# Fitting a nanobody to a greasy, charged patch on ATG10

How can a binder cover exposed leucines while satisfying the aspartates beside them? Hydrocarbon side chains favor burial, whereas carboxylates give up water reluctantly unless offered hydrogen bonds. This largely helical site on the ubiquitin-like-conjugating enzyme ATG10 from Auxenochlorella protothecoides presents both. Nothing here is measured: all structures and outcomes come from a predictive model.

Target: MLDPVEFKLGAQELARAWAEVCPGGPLWEWVPQMTAFASSKGGGYLQLARVPVRGEGGSVAFFTYHILYSPSYRVPVLHFTAHDSAGATIHGLDILPHLPGPADGDASPLDSVLSQEDHPFLDEPFFQVHPCASQDTLALMLRGARGIPQGTSQLLRYMIAWLSVAAQPVGLAVPLSLHLQTQPGP

Starting nanobody: QVQLVESGGGVVQTGDSLMLSCTVSGHTISRNTMGWFRQTPRKQREFVAAISASGKYKIYGNSVKGRFTVSRDNAKNMVYLRMNSLKPEDTAVYFCAVLITFSFRVDKEGKYDYWGQGTQVTVSS

Predicted complex (target, then binder):
Amino acid sequence: MLDPVEFKLGAQELARAWAEVCPGGPLWEWVPQMTAFASSKGGGYLQLARVPVRGEGGSVAFFTYHILYSPSYRVPVLHFTAHDSAGATIHGLDILPHLPGPADGDASPLDSVLSQEDHPFLDEPFFQVHPCASQDTLALMLRGARGIPQGTSQLLRYMIAWLSVAAQPVGLAVPLSLHLQTQPGP
Amino acid sequence: QVQLVESGGGVVQTGDSLMLSCTVSGHTISRNTMGWFRQTPRKQREFVAAISASGKYKIYGNSVKGRFTVSRDNAKNMVYLRMNSLKPEDTAVYFCAVLITFSFRVDKEGKYDYWGQGTQVTVSS
Repeated sequence: MLDPVEFKLGAQELARAWAEVCPGGPLWEWVPQMTAFASSKGGGYLQLARVPVRGEGGSVAFFTYHILYSPSYRVPVLHFTAHDSAGATIHGLDILPHLPGPADGDASPLDSVLSQEDHPFLDEPFFQVHPCASQDTLALMLRGARGIPQGTSQLLRYMIAWLSVAAQPVGLAVPLSLHLQTQPGP
Repeated sequence: QVQLVESGGGVVQTGDSLMLSCTVSGHTISRNTMGWFRQTPRKQREFVAAISASGKYKIYGNSVKGRFTVSRDNAKNMVYLRMNSLKPEDTAVYFCAVLITFSFRVDKEGKYDYWGQGTQVTVSS
């Protein structure tokens, strides 16, 4: 669990670490929010904009991912929206061709993992990876973390583990070299 | 105020075709999944079809697959259900519904936020 200050620090460390391993690719950018309620919501969000995603049938959509803080769950939450090549927003079921497909073509398992909610800052609909869907898996991934890293190193480790879990159902590629930053040196 | 009005129901013969329309007012449906359900007395509403916001993704209930086609016209704020090869078993009140809070379980009536009053379809032997 994180408080809003720890989230902001962790998010900024994640963006820095990502830039080191993906220098030519799309980068996470911190977008500060200055409204009165923004501090309790982490003070802003990370944005990874216009990631091209090839769907079934060869169509391309452009995904924009946000990492937000959930005050209710006290964890980061992955949101995203997508636009087709004509710039139209992709809504509802129309996202399915661009997500990792279930083995039997049944999309009903996604209902426990994804929802569509208004963005807390932008007041427009985004898809959301449900926070509860990742908490058990994240707890398992962190159980082996016994070291006493620096405070920012511990926050970065948490954020990378969280993103690795949250990114799976939506097929966001998390670079393998990012994961290596959560391990002790050789 | 969101209102959905179905039309096009009636009495037809086995093997006939029929087209239902759903007119939505008070809300622009171009961003929403739309659904069709049907109900006979003493049964829960049965899922018939759903159509994505763009109209490109369509889902059908097993009992109607291959016979029914769902479509939409977002400029007119309307949804359609084309019913071919009608059987007496298709006799029901047909409802359209709008999914405001999105869910991938488009086959579940409890997920839909607003409903029409329904239109009766009766298929004679």

Numbering runs sequentially along each chain rather than following an antibody scheme. All changes are in the binder, and each variant is built from, and compared with, the best design so far.

## 1. Y57R/F104Y

Binder Y57 in CDR2 touches target L93 and L96. F104 in CDR3 lies against target I95, L96, L110, D111 and L114. What happens when both become more polar?

Prediction: The variant is expected to be a weaker binder and is dropped. R57 keeps both leucines, while Y104 trades target I95 and D111 packing for L93. Either new polar group may be costly among leucines.

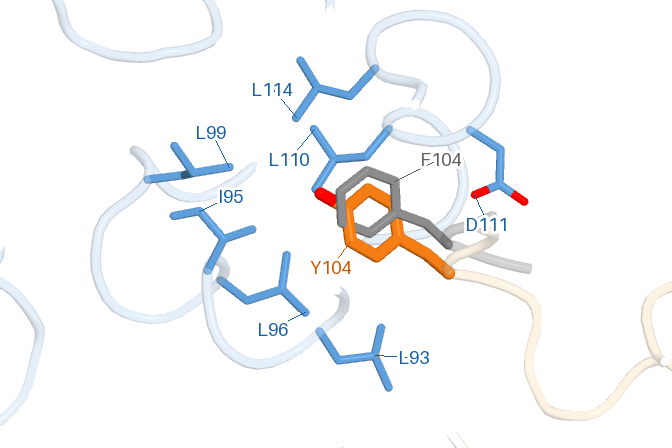
F104Y near target L93, I95, L96, L110 and L114, with the old side chain gray, the new one orange and target residues blue. Only one of the repeated predictions is pictured each time, with dashes for its possible hydrogen bonds; the discussion ignores those that don't recur across predictions.

## 2. Y57F/F104Y

What if Y57, beside target L93 and L96, loses its hydroxyl while F104, in its hydrophobic cluster, gains one?

Prediction: This pair comes out far behind. The model cannot place the binder reliably, so contacts offer no explanation, although F104Y is common to both setbacks.

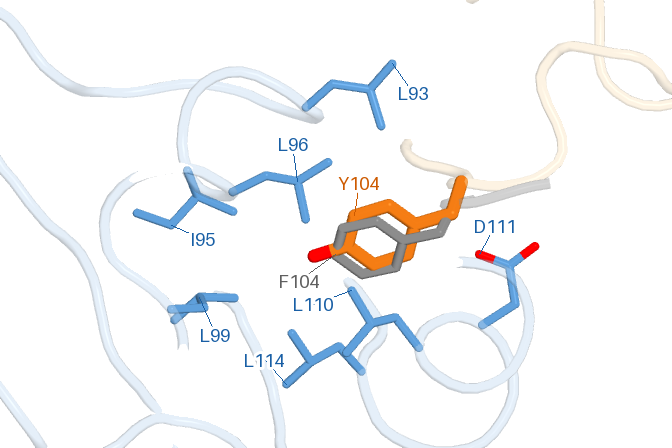
F104Y with target I95, L96, L110 and L114.

## 3. F104I/R105D

Next to F104 and its leucine neighbors, binder R105 rests against target S108 and D111. Can a branched side chain and an acid replace them?

Prediction: The changes are computed to be strongly unfavorable, with no dependable binding arrangement. Isoleucine may underfill the ring's space, or aspartate may repel target D111.

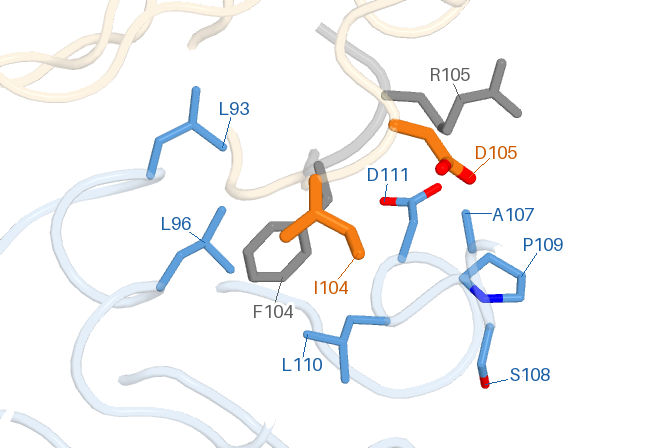
F104I/R105D with target L96, S108, L110 and D111.

## 4. A53H/F102D

Binder A53 makes a backbone hydrogen bond to target D94, and F102 covers target G92 and L93. How do histidine and aspartate fare here?

Prediction: A much weaker binder is expected. H53 meets target H91, but binder positions 53 and 54 both lose backbone bonds to D94. D102 only grazes target Q116. Lost bonds and lost packing could each contribute.

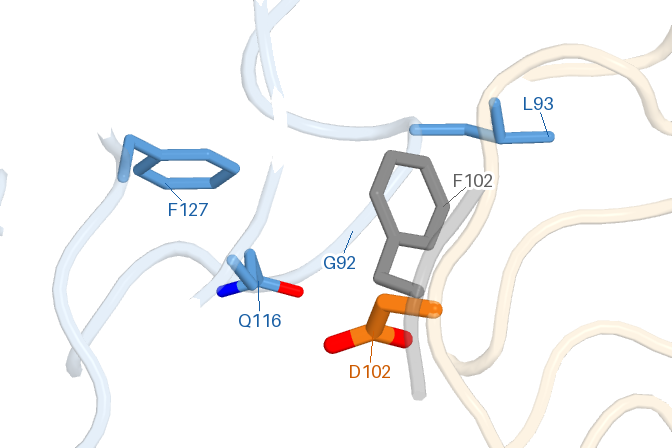
F102D with target G92, L93, Q116 and F127.

## 5. S52G

Binder S52 touches target L93 and hydrogen-bonds to D94. Does its side chain matter?

Prediction: The variant comes out level, and the starting design stays. Glycine makes little contact, but binder T33 and I59 now reach target L93, and Y57 reaches P97, perhaps compensating.

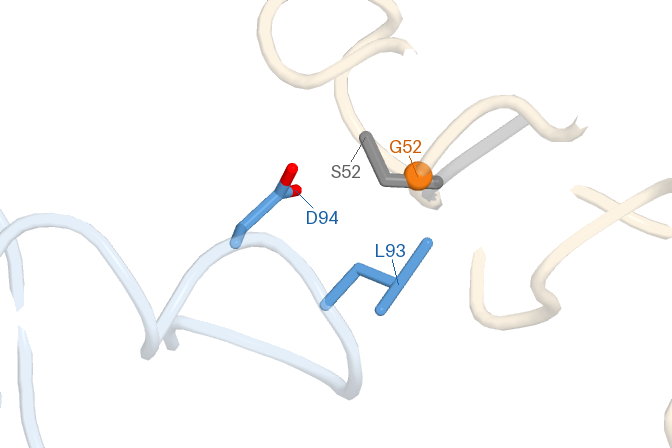
S52G with target L93 and D94.

## 6. R31T/Y57I

Binder R31 in CDR1 leans on target H91, and Y57 on target L93 and L96. What do shorter, branched replacements do?

Prediction: The pair comes out ahead and becomes the best design so far. T31 retains target H91, I57 touches L93 and P97, and binder I59 joins in at L93. Closer aliphatic packing is a plausible reason, though neither change is tested alone.

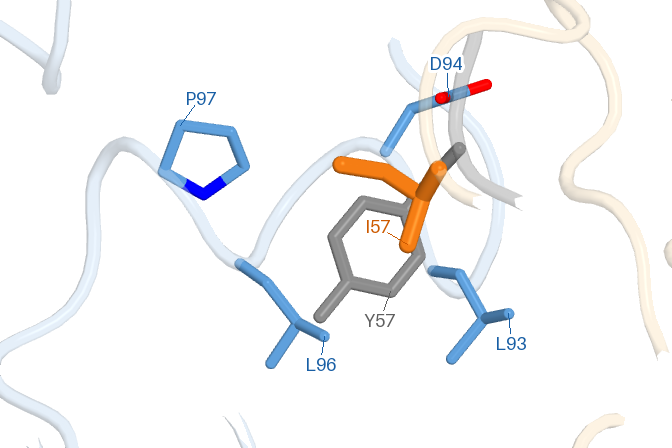
Y57I with target L93, D94, L96 and P97.

## 7. A53P/R105F

A53 bonds through its backbone to target D94, while R105 borders target S108 and D111. Do two nonpolar rings suit these places?

Prediction: They are computed to be unfavorable. Proline, lacking a backbone NH, loses the D94 bond and touches target H91. F105 keeps arginine's neighbors but offers no polar partner, and binder I59 and F102 leave target L93. Any of these could matter.

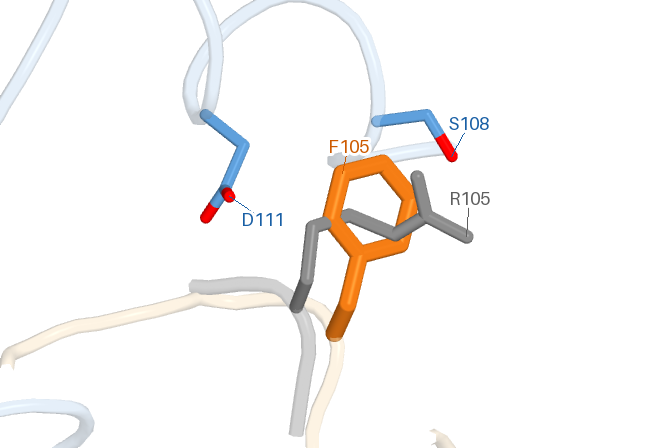
R105F with target S108 and D111.

## 8. F102E/R105Q

F102 now contacts target G92, L93, Q116 and F127, with R105 still beside S108 and D111. What follows from removing both the ring and the positive charge?

Prediction: Expected binding is about unchanged, and the variant is not kept. E102 retains target G92 and Q116, and Q105 keeps arginine's neighbors. Neither ring nor charge seems essential, although opposing effects could cancel.

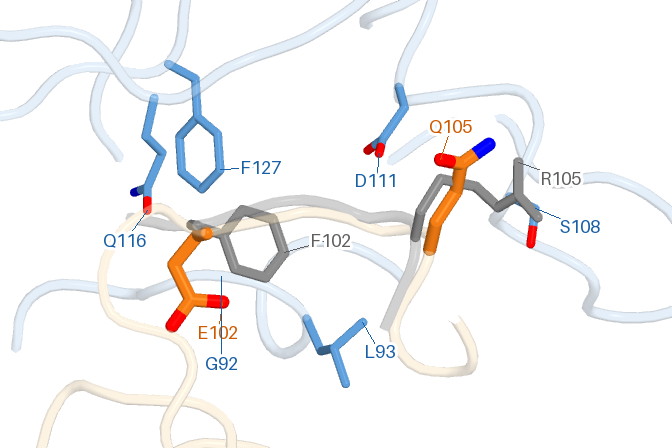
F102E/R105Q with target G92, S108, D111 and Q116.

## 9. I57E/F102Y

I57 sits against target L93 and P97, and F102 spans G92, L93, Q116 and F127. Is there room for an acid and a hydroxyl?

Prediction: The variant falls far behind in the prediction. E57 keeps the same neighbors, possibly stranding a charge on a nonpolar surface near target D94. Y102 exchanges target L93 for S115 and may share the blame.

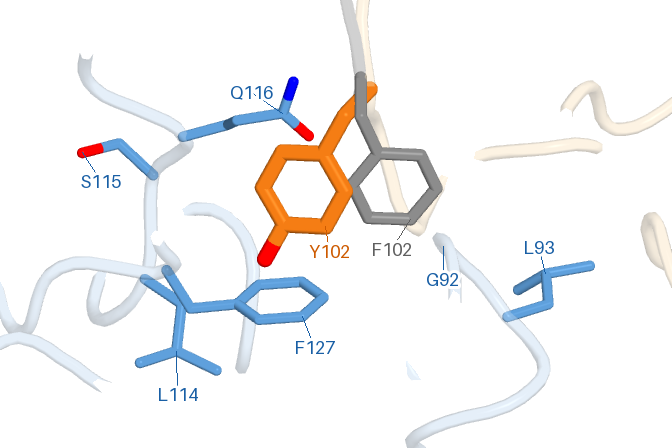
F102Y with target G92, L93, S115, Q116 and F127.

## 10. A53P/S54T

Binder A53 and S54 both hydrogen-bond to target D94. How does a proline and threonine pair compare?

Prediction: The effect is computed to be neutral, so neither is kept. P53 again gives up its bond for contact with target H91. T54 preserves serine's bonds and adds packing against D94, while binder R105 bonds to target S108. These gains may offset the loss.

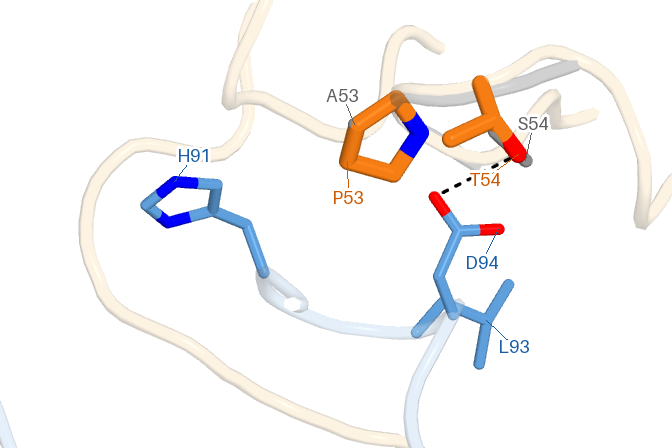
A53P/S54T with target H91, L93 and D94.

## 11. I59V

Binder I59 in CDR2 reaches target L93. Does one carbon make a difference?

Prediction: The variant comes out even and is set aside. V59 has no persistent target contact, suggesting that this position is peripheral.

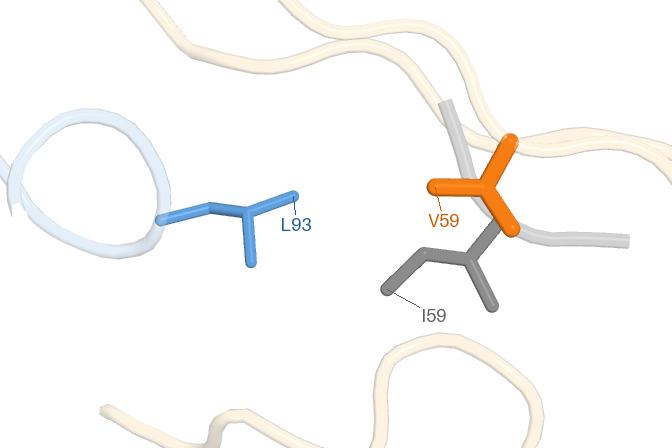
I59V with target L93.

## 12. F102I/F104Y

F102 lies by target G92, L93, Q116 and F127, and F104 among I95, L96, A107, L110, D111 and L114. What if the first turns aliphatic and the second gains a hydroxyl?

Prediction: The pair is expected to bind far more weakly. The binder shifts, I102 trades target L93 for S115, and Y104 gains L93 but loses A107 and D111 packing. Every F104Y variant has fallen behind, suggesting a poorly accommodated hydroxyl, though that change never appears alone.

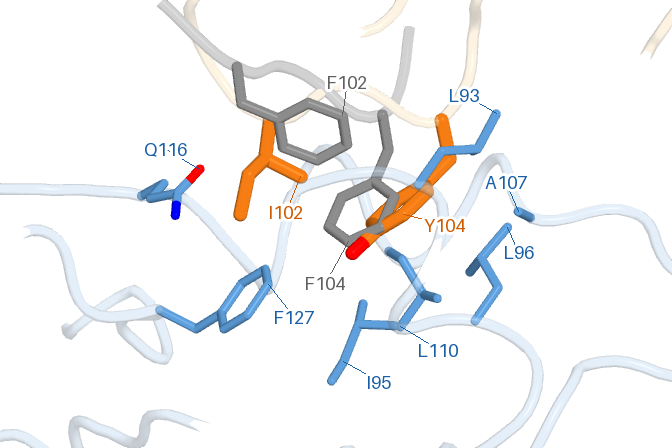
F102I/F104Y with target L93, I95, L96, L110, Q116 and F127.

## 13. F102V

What happens when the only change replaces the ring touching target G92, L93, Q116 and F127 with valine?

Prediction: This is computed to be favorable, and V102 is carried forward. It touches just target G92 and Q116, so added contacts cannot explain the gain. A smaller side chain may let CDR3 settle more comfortably.

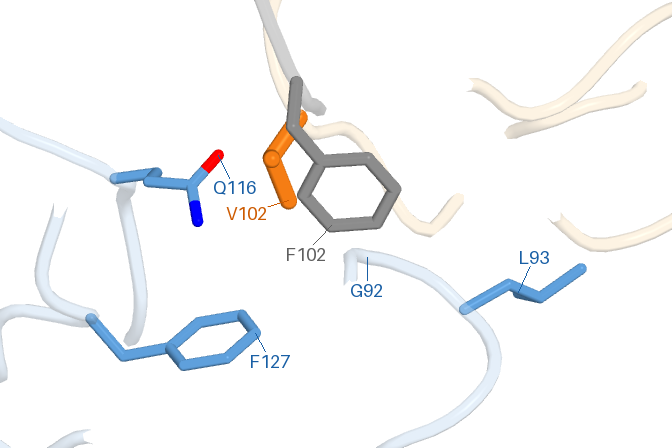
F102V with target G92, L93, Q116 and F127.

## 14. L99Q/R105T

Binder L99 in CDR3 has no lasting target contact, and R105 flanks target S108 and D111. How do two neutral, polar residues fare?

Prediction: A stronger binder is expected, and both changes are kept. T105 touches target S108 and hydrogen-bonds to D111 through both backbone and side chain. Its short reach may position the hydroxyl well. Q99 remains off the interface, but could contribute indirectly.

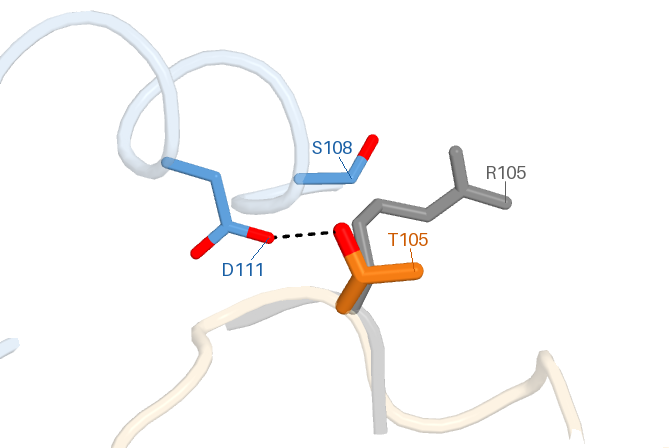
R105T with target S108 and D111.

## 15. S52I

S52 still touches target L93 and bonds to D94. Would a larger, hydrophobic side chain fit?

Prediction: It comes out far behind. I52 touches both residues without the hydrogen bond, and binder I57 and V106 lose target L93. Since glycine also lacks that bond and was tolerated, crowding is the likelier cause.

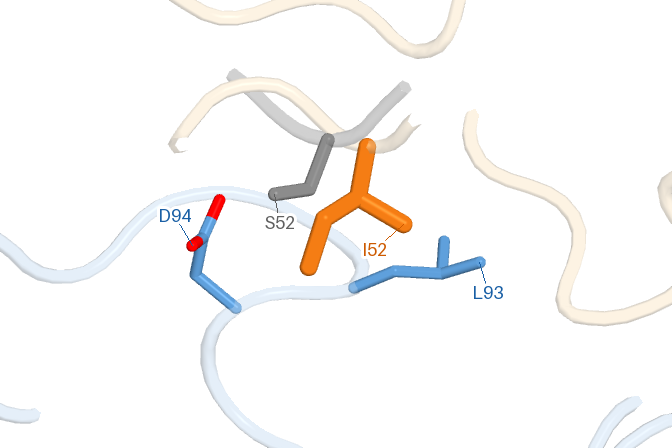
S52I with target L93 and D94.

## 16. V102A

V102 at this point touches only target Q116. What does trimming it further do?

Prediction: No real difference is computed, so valine stays. A102 still reaches target Q116, and binder F104 gains target F127. Position 102 apparently needs little bulk.

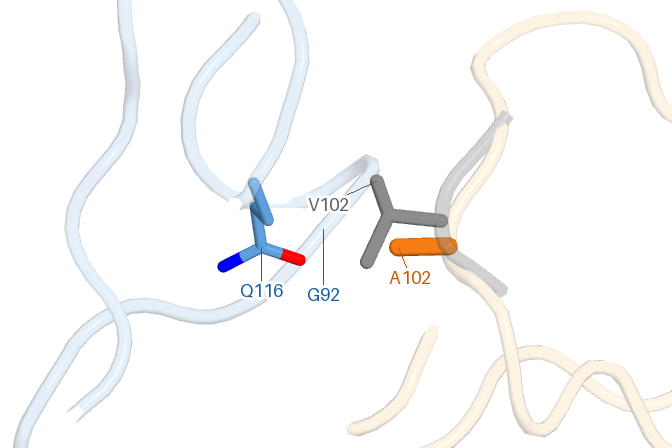
V102A with target G92 and Q116.

## What this target wants

The best design overall is variant 14, carrying R31T/Y57I/L99Q/F102V/R105T. It is expected to be a much stronger binder than the start, and its interface is modelled with confidence.

Final nanobody: QVQLVESGGGVVQTGDSLMLSCTVSGHTISTNTMGWFRQTPRKQREFVAAISASGKIKIYGNSVKGRFTVSRDNAKNMVYLRMNSLKPEDTAVYFCAVQITVSFTVDKEGKYDYWGQGTQVTVSS

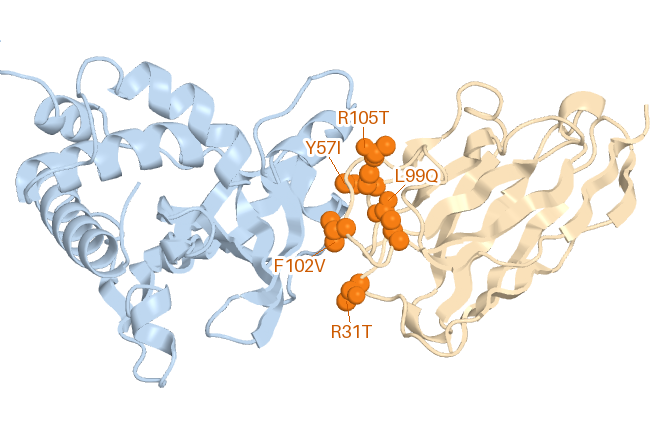
The final complex, with the target pale blue, the binder pale orange and side chains that differ from the start as orange spheres.

The predictions favor a hydrophobic center with hydrogen bonds at its edges. Binder F104 lies among target L93, I95, L96, A107, L110 and L114. Aliphatic I57 and V106 also cover target L93, with I57 extending to P97.

Each target aspartate has its own partners. D94 bonds to the small binder residues S52, A53 and S54. D111 bonds to binder S103, T105 and the F104 backbone, and forms a salt bridge with binder K111. At the rim, valine or alanine suits binder position 102 beside target Q116, and T31 suffices against target H91.

The clearest thing to avoid is bulk at binder position 52. With less certainty, because these changes came in pairs, the predictions also disfavor replacing F104, putting charge at 57, and placing aspartate or phenylalanine at 105.